The target was a bacterial polymerase nucleotidyl transferase domain-containing protein.

Target sequence: MATINAVVSKCKTILECHYGSQFKGLVLYGSVARNQANSTSDIDLLVLLDTPFDYFRELRRIIDILYPLQLETDRLISAKPVSLDEFEQGRFQLYRNAKREGVLV

Starting minibinder sequence: SKREENEKIMEESLKILSEFKEKVNKAKEEVIKKLKESGGEDSPEVQEAEKAFKKLKLGFNFLKSELIKQMAQMADPEQLEELLKKVEEIANQ

Computed backbone of the complex, before any changes:
């Protein structure tokens, strides 16, 4: 039985392999990061990438490359690409919350 | 213009969503195929196909939700209404 931490570690390995040097980190956020998850909580992840990238193209790509792992877990793996620079700047409230409460994987 | 830039983003994003919907539809067809080839819903082959279909639907719903959120931040109400109609059309393909 895969734990949340085991699933997240596998996500990181797959994403590092795919993105190479463009991959700058993986941030776990949301209820799991706050230790408030229930049995149905999503695994919420920010995939930190160097720019440039097209948001929806990379979002689709991430869904595709994580799909085999998604088959192995009941929880939705909710991973989306984020510009490293915009994350560091705290451009949106989500990023500021993730910087405060999140876990760099 | 900003409206023209949003229309281009919307067009590309809807194409990506539609292509993912094709994957979902193929997975549904695989469930139907396995039902016809097997002894019913309880067969391992049908259950595996159903699991794959369900997981692709989750991916589609996630992608759809993210598209709507992005356009709600960027688009005027008329563009958002157009997007929502097209998204619903894709979802019902």
């Amino acid at each position: 039985m895969a734990t949340i931490n085991a699933v997240v570690s596998k996500c990181k390995t797959i994403l590092e392999c795919h993105y190479g040097s463009q991959f700058k980190g993986l941030v776990l956020y949301g209820s799991v990061a706050r230790n408030q998850a229930n049995s149905t909580s999503d695994i919420d992840l920010l995939v930190l990438l160097d720019t440039p990238f097209d948001y929806f193209r990379e979002l689709r790509r991430i869904i595709d490359i994580l799909y085999p792992l998604q088959l192995e877990t009941d929880r939705l793996i909710s991973a989306k690409p984020v510009s490293l620079d915009e994350f560091e700047q705290g451009r949106f409230q989500l990023y500021r919350n993730a910087k405060r409460e999140g876990v760099l994987v | 213009s900003k409206r023209e830039e949003n229309e281009k983003i919307m067009e590309e994003s809807l194409k990506i969503l539609s292509e993912f919907k094709e994957k979902v539809n193929k997975a549904k067809e695989e469930v139907i195929k396995k039902l016809k080839e097997s002894g019913g819903e309880d067969s391992p082959e049908v259950q595996e196909a159903e699991k794959a279909f369900k997981k692709l639907k989750l991916g589609f719903n996630f992608l759809k939700s993210e598209l709507i959120k992005q356009m709600a931040q960027m688009a005027d109400p008329e563009q958002l209404e157009e997007l929502l109609k097209k998204v619903e059309e894709i979802a019902n393909q």

All structures and effects on binding were computed rather than measured.

The first mutant carried L63G, in helix 2 of the binder, where the leucine had rested against target F56, L59 and I63. After this mutation, the binder showed a large loss in predicted affinity relative to the starting design, which served as the baseline. It could no longer be placed reliably on the target. Glycine probably left a hydrophobic patch uncovered and may also have weakened the helix.

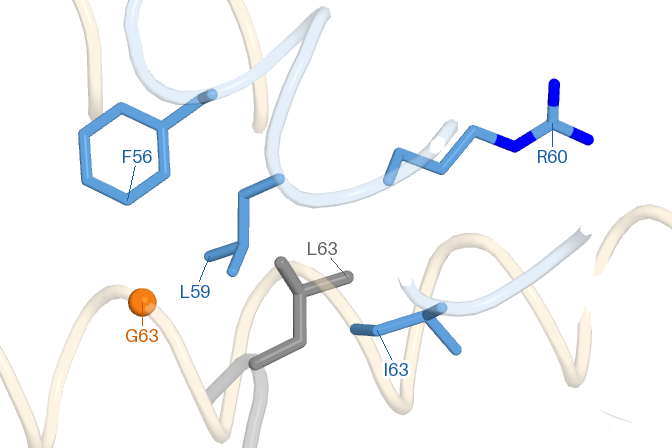
Binder mutation L63G with target F56, L59, R60 and I63, with old side chains in gray, new ones in orange and target residues in blue. Here and below, any dashes link polar atoms that lie close in one sampled model; the text goes by what most predictions agree on, which may be fewer bonds.

Q70S shortened a helix 2 glutamine that had only grazed target Y55 and F56. With this mutation, binding was predicted to be much poorer than in the baseline. No dependable binding mode emerged, a result that the glutamine's marginal contacts did not explain.

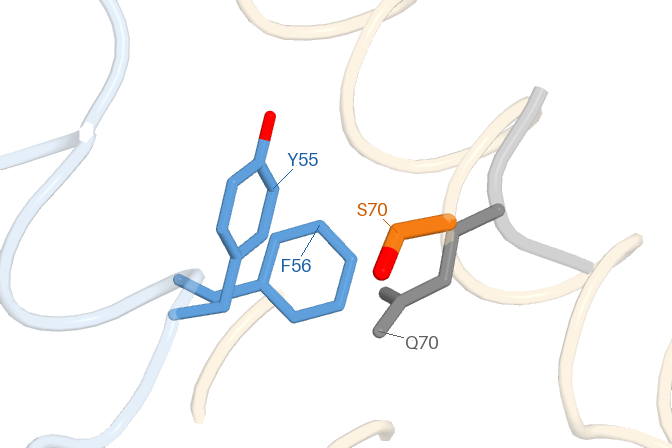
Binder mutation Q70S beside target Y55 and F56.

F62T replaced a helix 2 phenylalanine that had lain against target L59, I63, S78 and A79. When it was introduced, modelled affinity fell far below the baseline. Of those partners the threonine kept only I63, while binder L58 gained contact with target L76. A small, branched side chain apparently could not span the surface that the ring had covered.

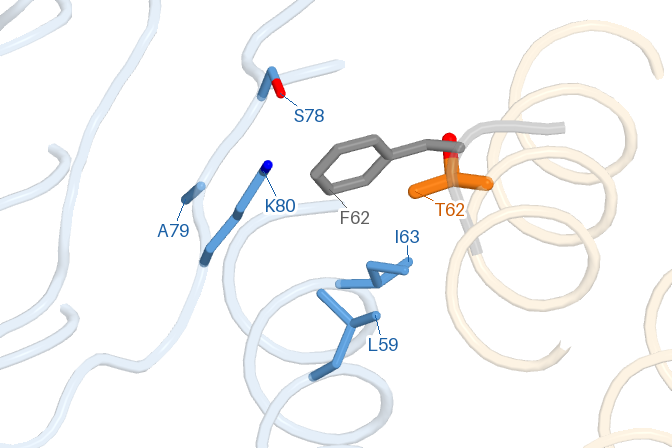
Binder mutation F62T with target L59, I63, S78, A79 and K80.

L63E put an acid in place of the leucine facing target F56, L59 and I63. All told, this mutant was predicted to bind much more weakly than the baseline. Its position on the target was uncertain, consistent with the cost of burying a carboxylate among nonpolar side chains.

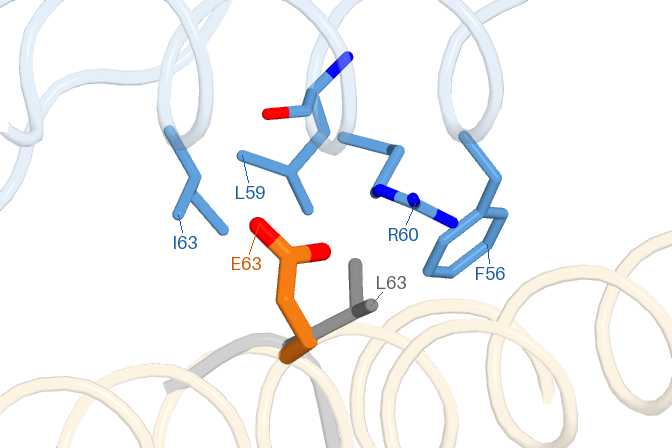
The L63E mutant laid onto the baseline pose, with target F56, L59, R60 and I63.

F20Q, in helix 1, exchanged a ring that had leaned on target R60 and I63 for a polar amide. Predicted affinity stayed about level with the baseline, and the mutation was not retained. The glutamine only brushed target R60, I63 and D64, but binder E19 formed a salt bridge with target R60, which may have offset the lost packing.

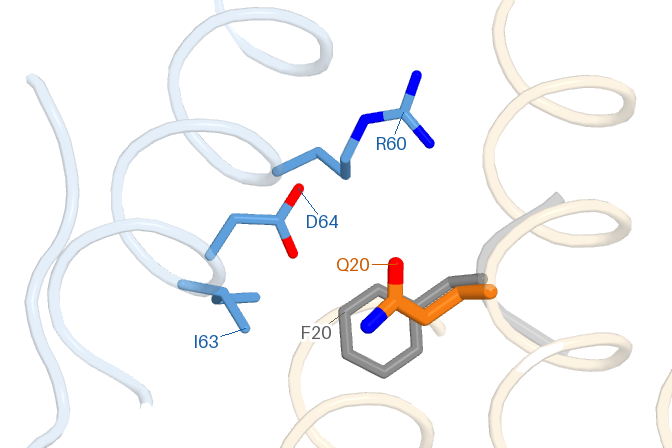
Binder mutation F20Q with target R60, I63 and D64.

E19Q+K23Y+L56M altered helices 1 and 2. Binder E19 had scarcely reached target R60, binder K23 had paired with target D64 while lying near the like-charged R60, and binder L56 had contacted target Y67. The modelled complex bound far less tightly than the baseline and had no well-defined arrangement. Loss of the K23 salt bridge may have contributed, but the three effects could not be separated.

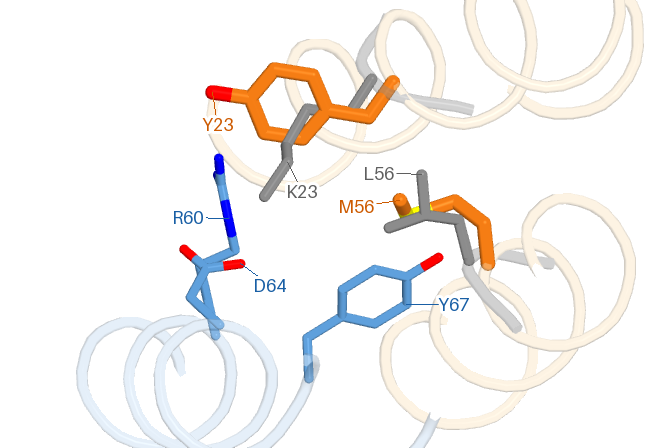
Binder mutations K23Y and L56M with target R60, D64 and Y67.

Q70E placed a negative charge, with little change in shape, at the position that had skimmed target Y55 and F56. After this mutation, the binder showed a large drop in computed affinity from the baseline. The glutamate made no persistent contact with the target. The charge may have been unfavorable, although the contacts gave no clear reason for so large an effect.

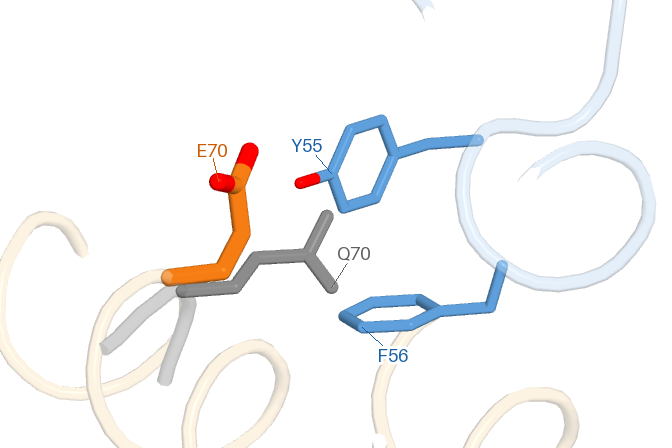
Binder mutation Q70E beside target Y55 and F56.

S13L+K23T+Q70G replaced a helix 1 serine touching target F56, the lysine paired with target D64, and the glutamine near target Y55 and F56. With these mutations, binding was expected to be far poorer than in the baseline. The binder's placement was unresolved. Since Q70S and Q70E had each been costly alone, Q70G was a plausible contributor, but its share was not isolated.

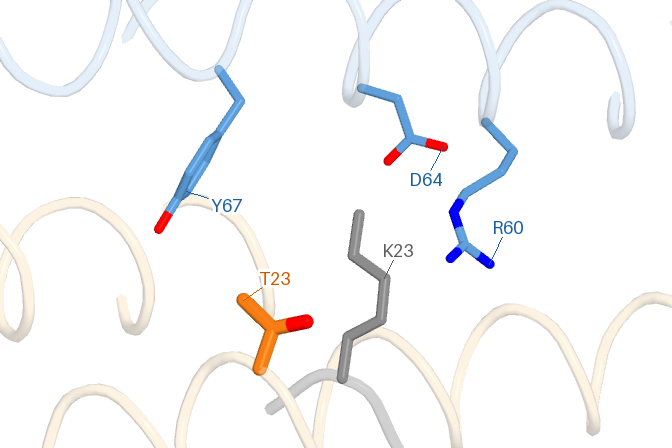
Binder mutation K23T with target R60, D64 and Y67.

L63V substituted a shorter nonpolar residue for the leucine seated on target F56, L59 and I63. When it was put into the binder, predicted affinity fell steeply from the baseline. No trustworthy complex was obtained. Hydrophobicity alone seemed insufficient here, perhaps because valine has less reach and its branching near the backbone suits a helix poorly.

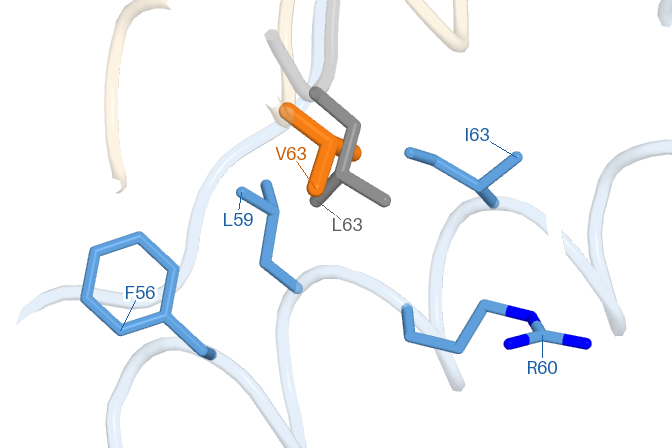
Binder mutation L63V with target F56, L59, R60 and I63.

K51R+L63A+L67Q lay along helix 2. Binder K51 had touched target L71 and hydrogen-bonded to its backbone, binder L63 had covered target F56, L59 and I63, and binder L67 had also met F56. Overall, the mutant was predicted to bind far more weakly than the baseline, and its orientation was uncertain. Removing two leucines from around target F56 was a likely cause, although an effect of K51R could not be excluded.

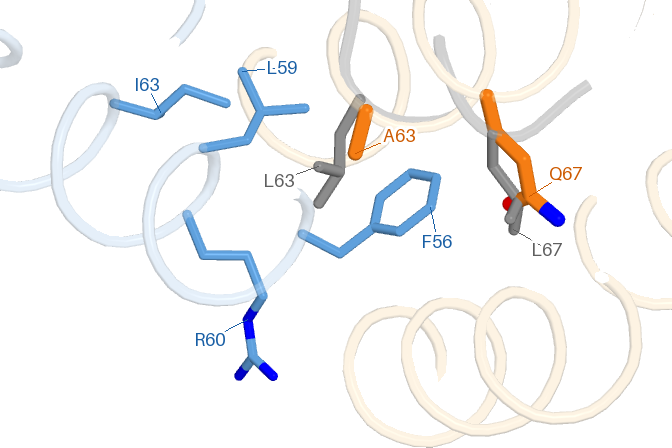
Binder mutations L63A and L67Q with target F56, L59, R60 and I63.

F20Y added a hydroxyl to the helix 1 ring lying against target R60 and I63. For this mutant, predicted affinity rose, and it became the new baseline. The tyrosine kept both contacts, and the only addition was a potentially repulsive approach of binder E12 to target D54. The contacts therefore did not explain the gain, though a ring with a polar tip may suit a site where charged and nonpolar residues meet.

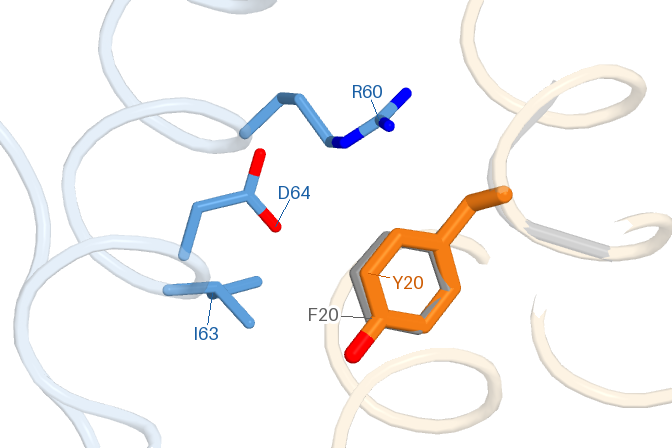
Binder mutation F20Y with target R60, I63 and D64.

A52L+F62S+Q70H was made in helix 2 of the F20Y design. The backbone of binder A52 had hydrogen-bonded to target Y67, binder F62 had covered target L59, I63, S78 and A79, and binder Q70 had grazed target Y55. The complex was predicted to bind less tightly than the baseline. The binder shifted, with its L52 meeting target L71, its H70 resting on target Y55 and F56, and its S62 hardly reaching target S78. In helix 1, binder I9 gained target F56 and binder K15 came against the like-charged target R60. Binder I16 lost its packing with target R57 and its backbone hydrogen bond to R60, and binder Y20 also lost its packing with R60. The new contacts may have partly compensated for the missing ring.

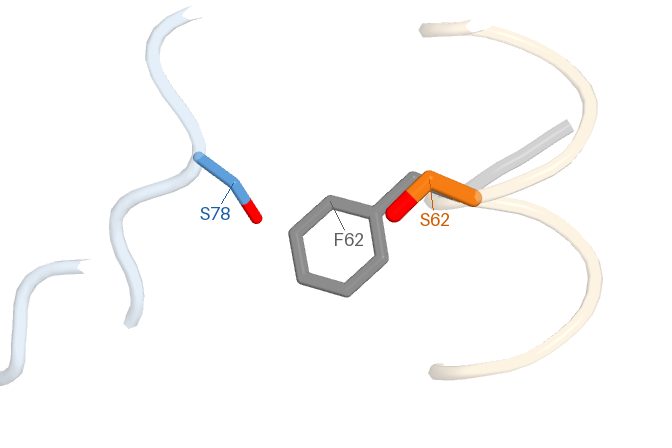
Binder mutation F62S near target S78, with the old binder laid onto the new pose.

K51W introduced a large aromatic residue in helix 2, where lysine had touched target L71 and hydrogen-bonded to its backbone. After this mutation, the binder showed a gain in predicted affinity, making F20Y+K51W the baseline. The tryptophan preserved both interactions and also reached target M1. Elsewhere, binder L58 met target L76 and binder E66 met target K80, although binder K69 also approached that positive charge. The indole probably buried more surface while still offering a hydrogen-bond donor.

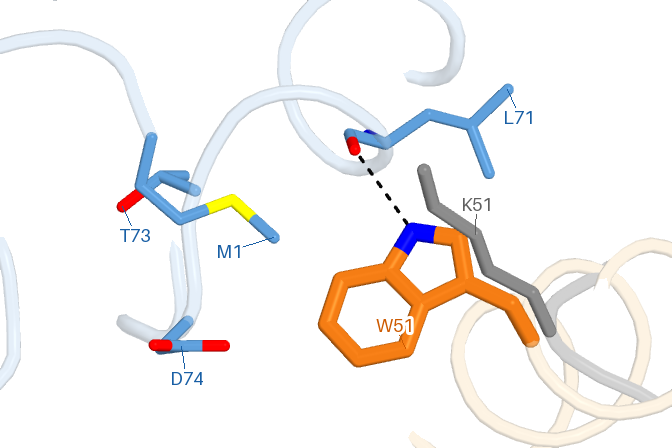
Binder mutation K51W with target M1, L71, T73 and D74.

S13N+G59L+L63M changed the serine against target F56, a helix 2 glycine that had scarcely met target I63, and the leucine then contacting target F56, L59, R60 and I63. With these mutations, binding was predicted to be better, and all three joined the baseline. The new binder L59 nestled against target I63, Y67 and L76. Binder N13 kept target F56, and binder M63 kept target F56, R60 and I63. Binder L17 also reached target F56, and binder K55 gained a hydrogen bond to the backbone of target D74. The salt bridge from binder K23 to target D64 was lost, as were backbone hydrogen bonds from binder I16 and A52 to target R60 and Y67, respectively. Filling the space beside the glycine was a plausible benefit, but no mutation was tested alone.

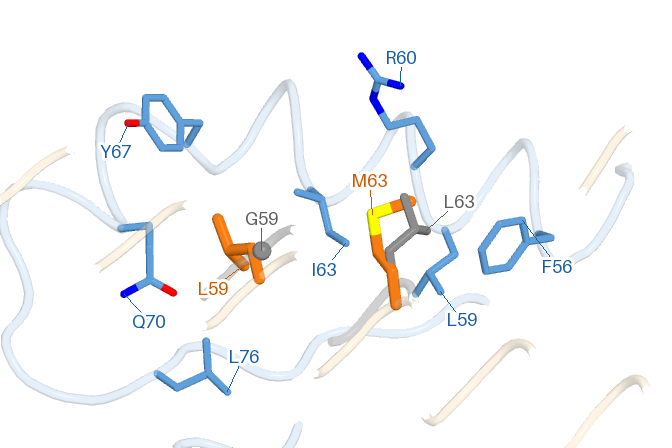
Binder mutations L63M and G59L with target F56, L59, R60, I63, Y67, Q70 and L76.

F62E replaced the ring spanning target L59, I63, S78 and A79 with an acidic side chain. When it was introduced, computed affinity fell far below the baseline. The binder could not be positioned with confidence. As with F62T, the site appeared to need broad nonpolar coverage, and burying a charge probably added to the cost.

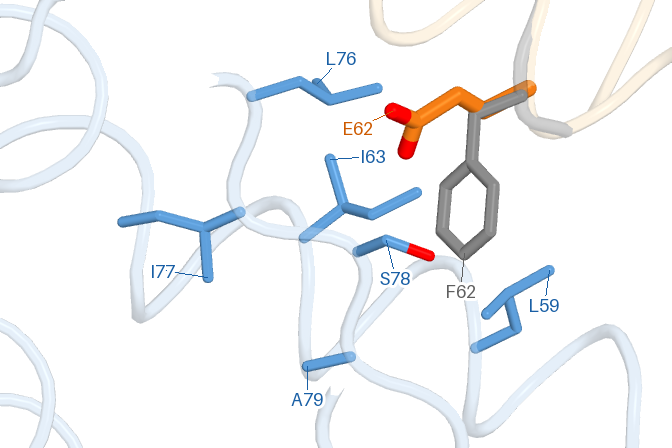
The F62E mutant laid onto the baseline pose, with target L59, I63, L76, I77, S78 and A79.

E66W replaced a helix 2 glutamate that had hydrogen-bonded to target Y55, touched target L59 and formed a salt bridge with target K80. All told, this mutant was predicted to bind much more weakly than the baseline. Its bound geometry was unreliable. Tryptophan could not reproduce the carboxylate's polar interactions and may have been too bulky for the site.

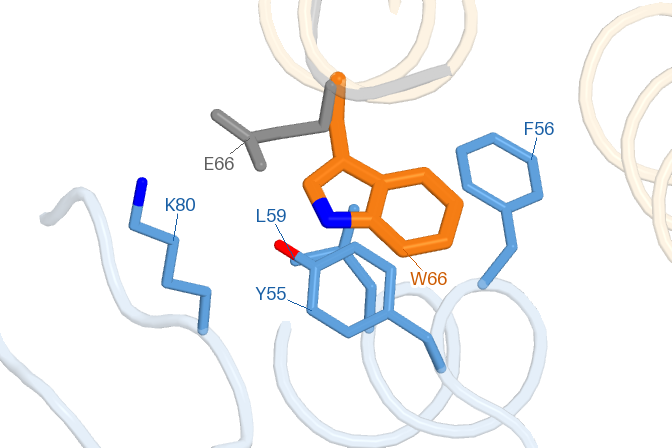
The E66W mutant laid onto the baseline pose, with target Y55, F56, L59 and K80.

N13F+F62W+L67V changed two residues touching target F56 and enlarged the ring over target L59, I63, S78 and A79. For this mutant, predicted affinity fell sharply relative to the baseline. All three positions kept their partners, and binder W62 added target K80. Binder E19 paired with target R60 and binder Q70 met target Y55, but binder I16, L17 and Y20 lost their packing with target R57, F56 and R60, respectively. The larger rings may have disturbed the seating of helix 1, although no single mutation could be held responsible.

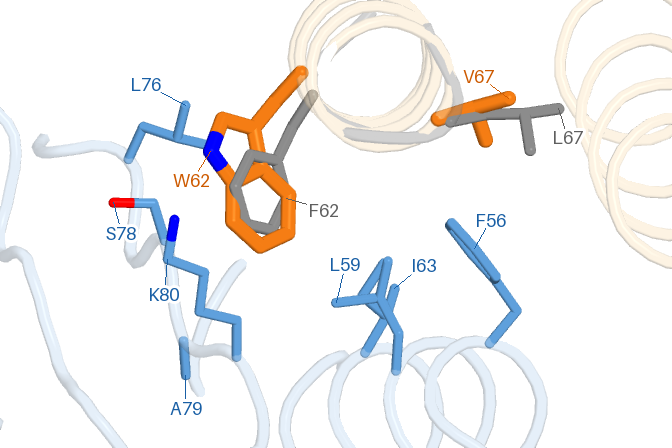
Binder mutations F62W and L67V with target F56, L59, I63, L76, S78, A79 and K80.

E5R+K55M+L58Q involved helices 1 and 2. Binder E5 had made no lasting target contact, and binder L58 had only skimmed target L76. Binder K55 had lain along target Q70 and L71 and hydrogen-bonded to the backbones of T73 and D74. The modelled complex bound about as tightly as the baseline, which was retained. Binder R5 and Q58 remained as peripheral as their predecessors, while M55 kept the packing without the hydrogen bonds. Binder F62 exchanged target A79 for L76. The lysine's hydrogen bonds thus seemed dispensable, unless the other changes had compensated.

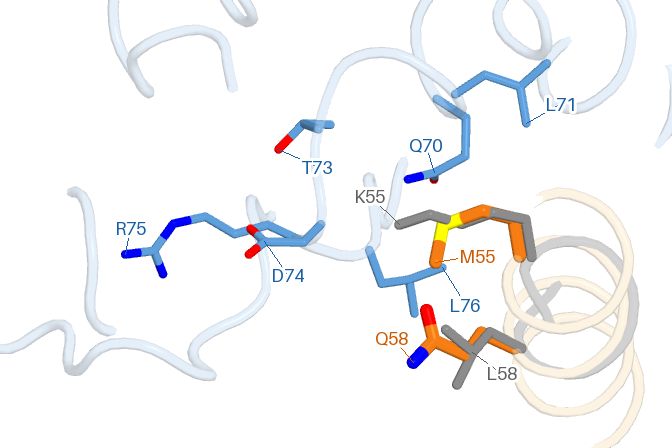
Binder mutations K55M and L58Q with target Q70, L71, T73, D74, R75 and L76.

The best design overall carried S13N+F20Y+K51W+G59L+L63M. It was predicted to bind far more strongly than the starting design, through a confidently modelled interface.

Final sequence: SKREENEKIMEENLKILSEYKEKVNKAKEEVIKKLKESGGEDSPEVQEAEWAFKKLKLLFNFMKSELIKQMAQMADPEQLEELLKKVEEIANQ

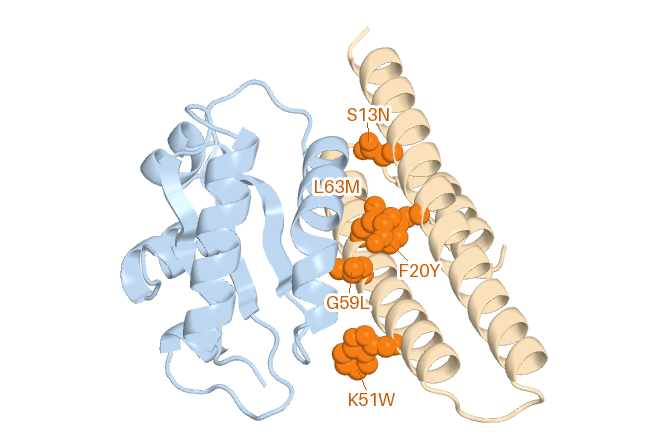
The final complex, with the target in pale blue, the binder in pale orange and side chains that differ from the start as orange spheres.

Taken together, the predictions favored close nonpolar coverage of the target's helical face at F56, L59 and I63. Binder position 62 did best with phenylalanine. Position 63 called for a long nonpolar side chain, either leucine or, in the one combination tested, methionine. Binder I16, L17 and L67 completed the cover around target F56, and binder L56 and L59 extended it to target Y67, although the separate contributions of these residues were not established.

Around this core, the predictions favored side chains combining packing with polar character: binder Y20 against target R60 and I63, binder W51 against target L71 and its backbone, and binder E66 beside target Y55 and K80. Binder position 55 appeared to accept either lysine or methionine along target Q70 and L71. The predictions argued against small or acidic residues at binder positions 62 and 63, valine at 63, tryptophan at 66, and the bulkier N13F+F62W+L67V combination. They also favored keeping binder Q70, despite its sparse contacts.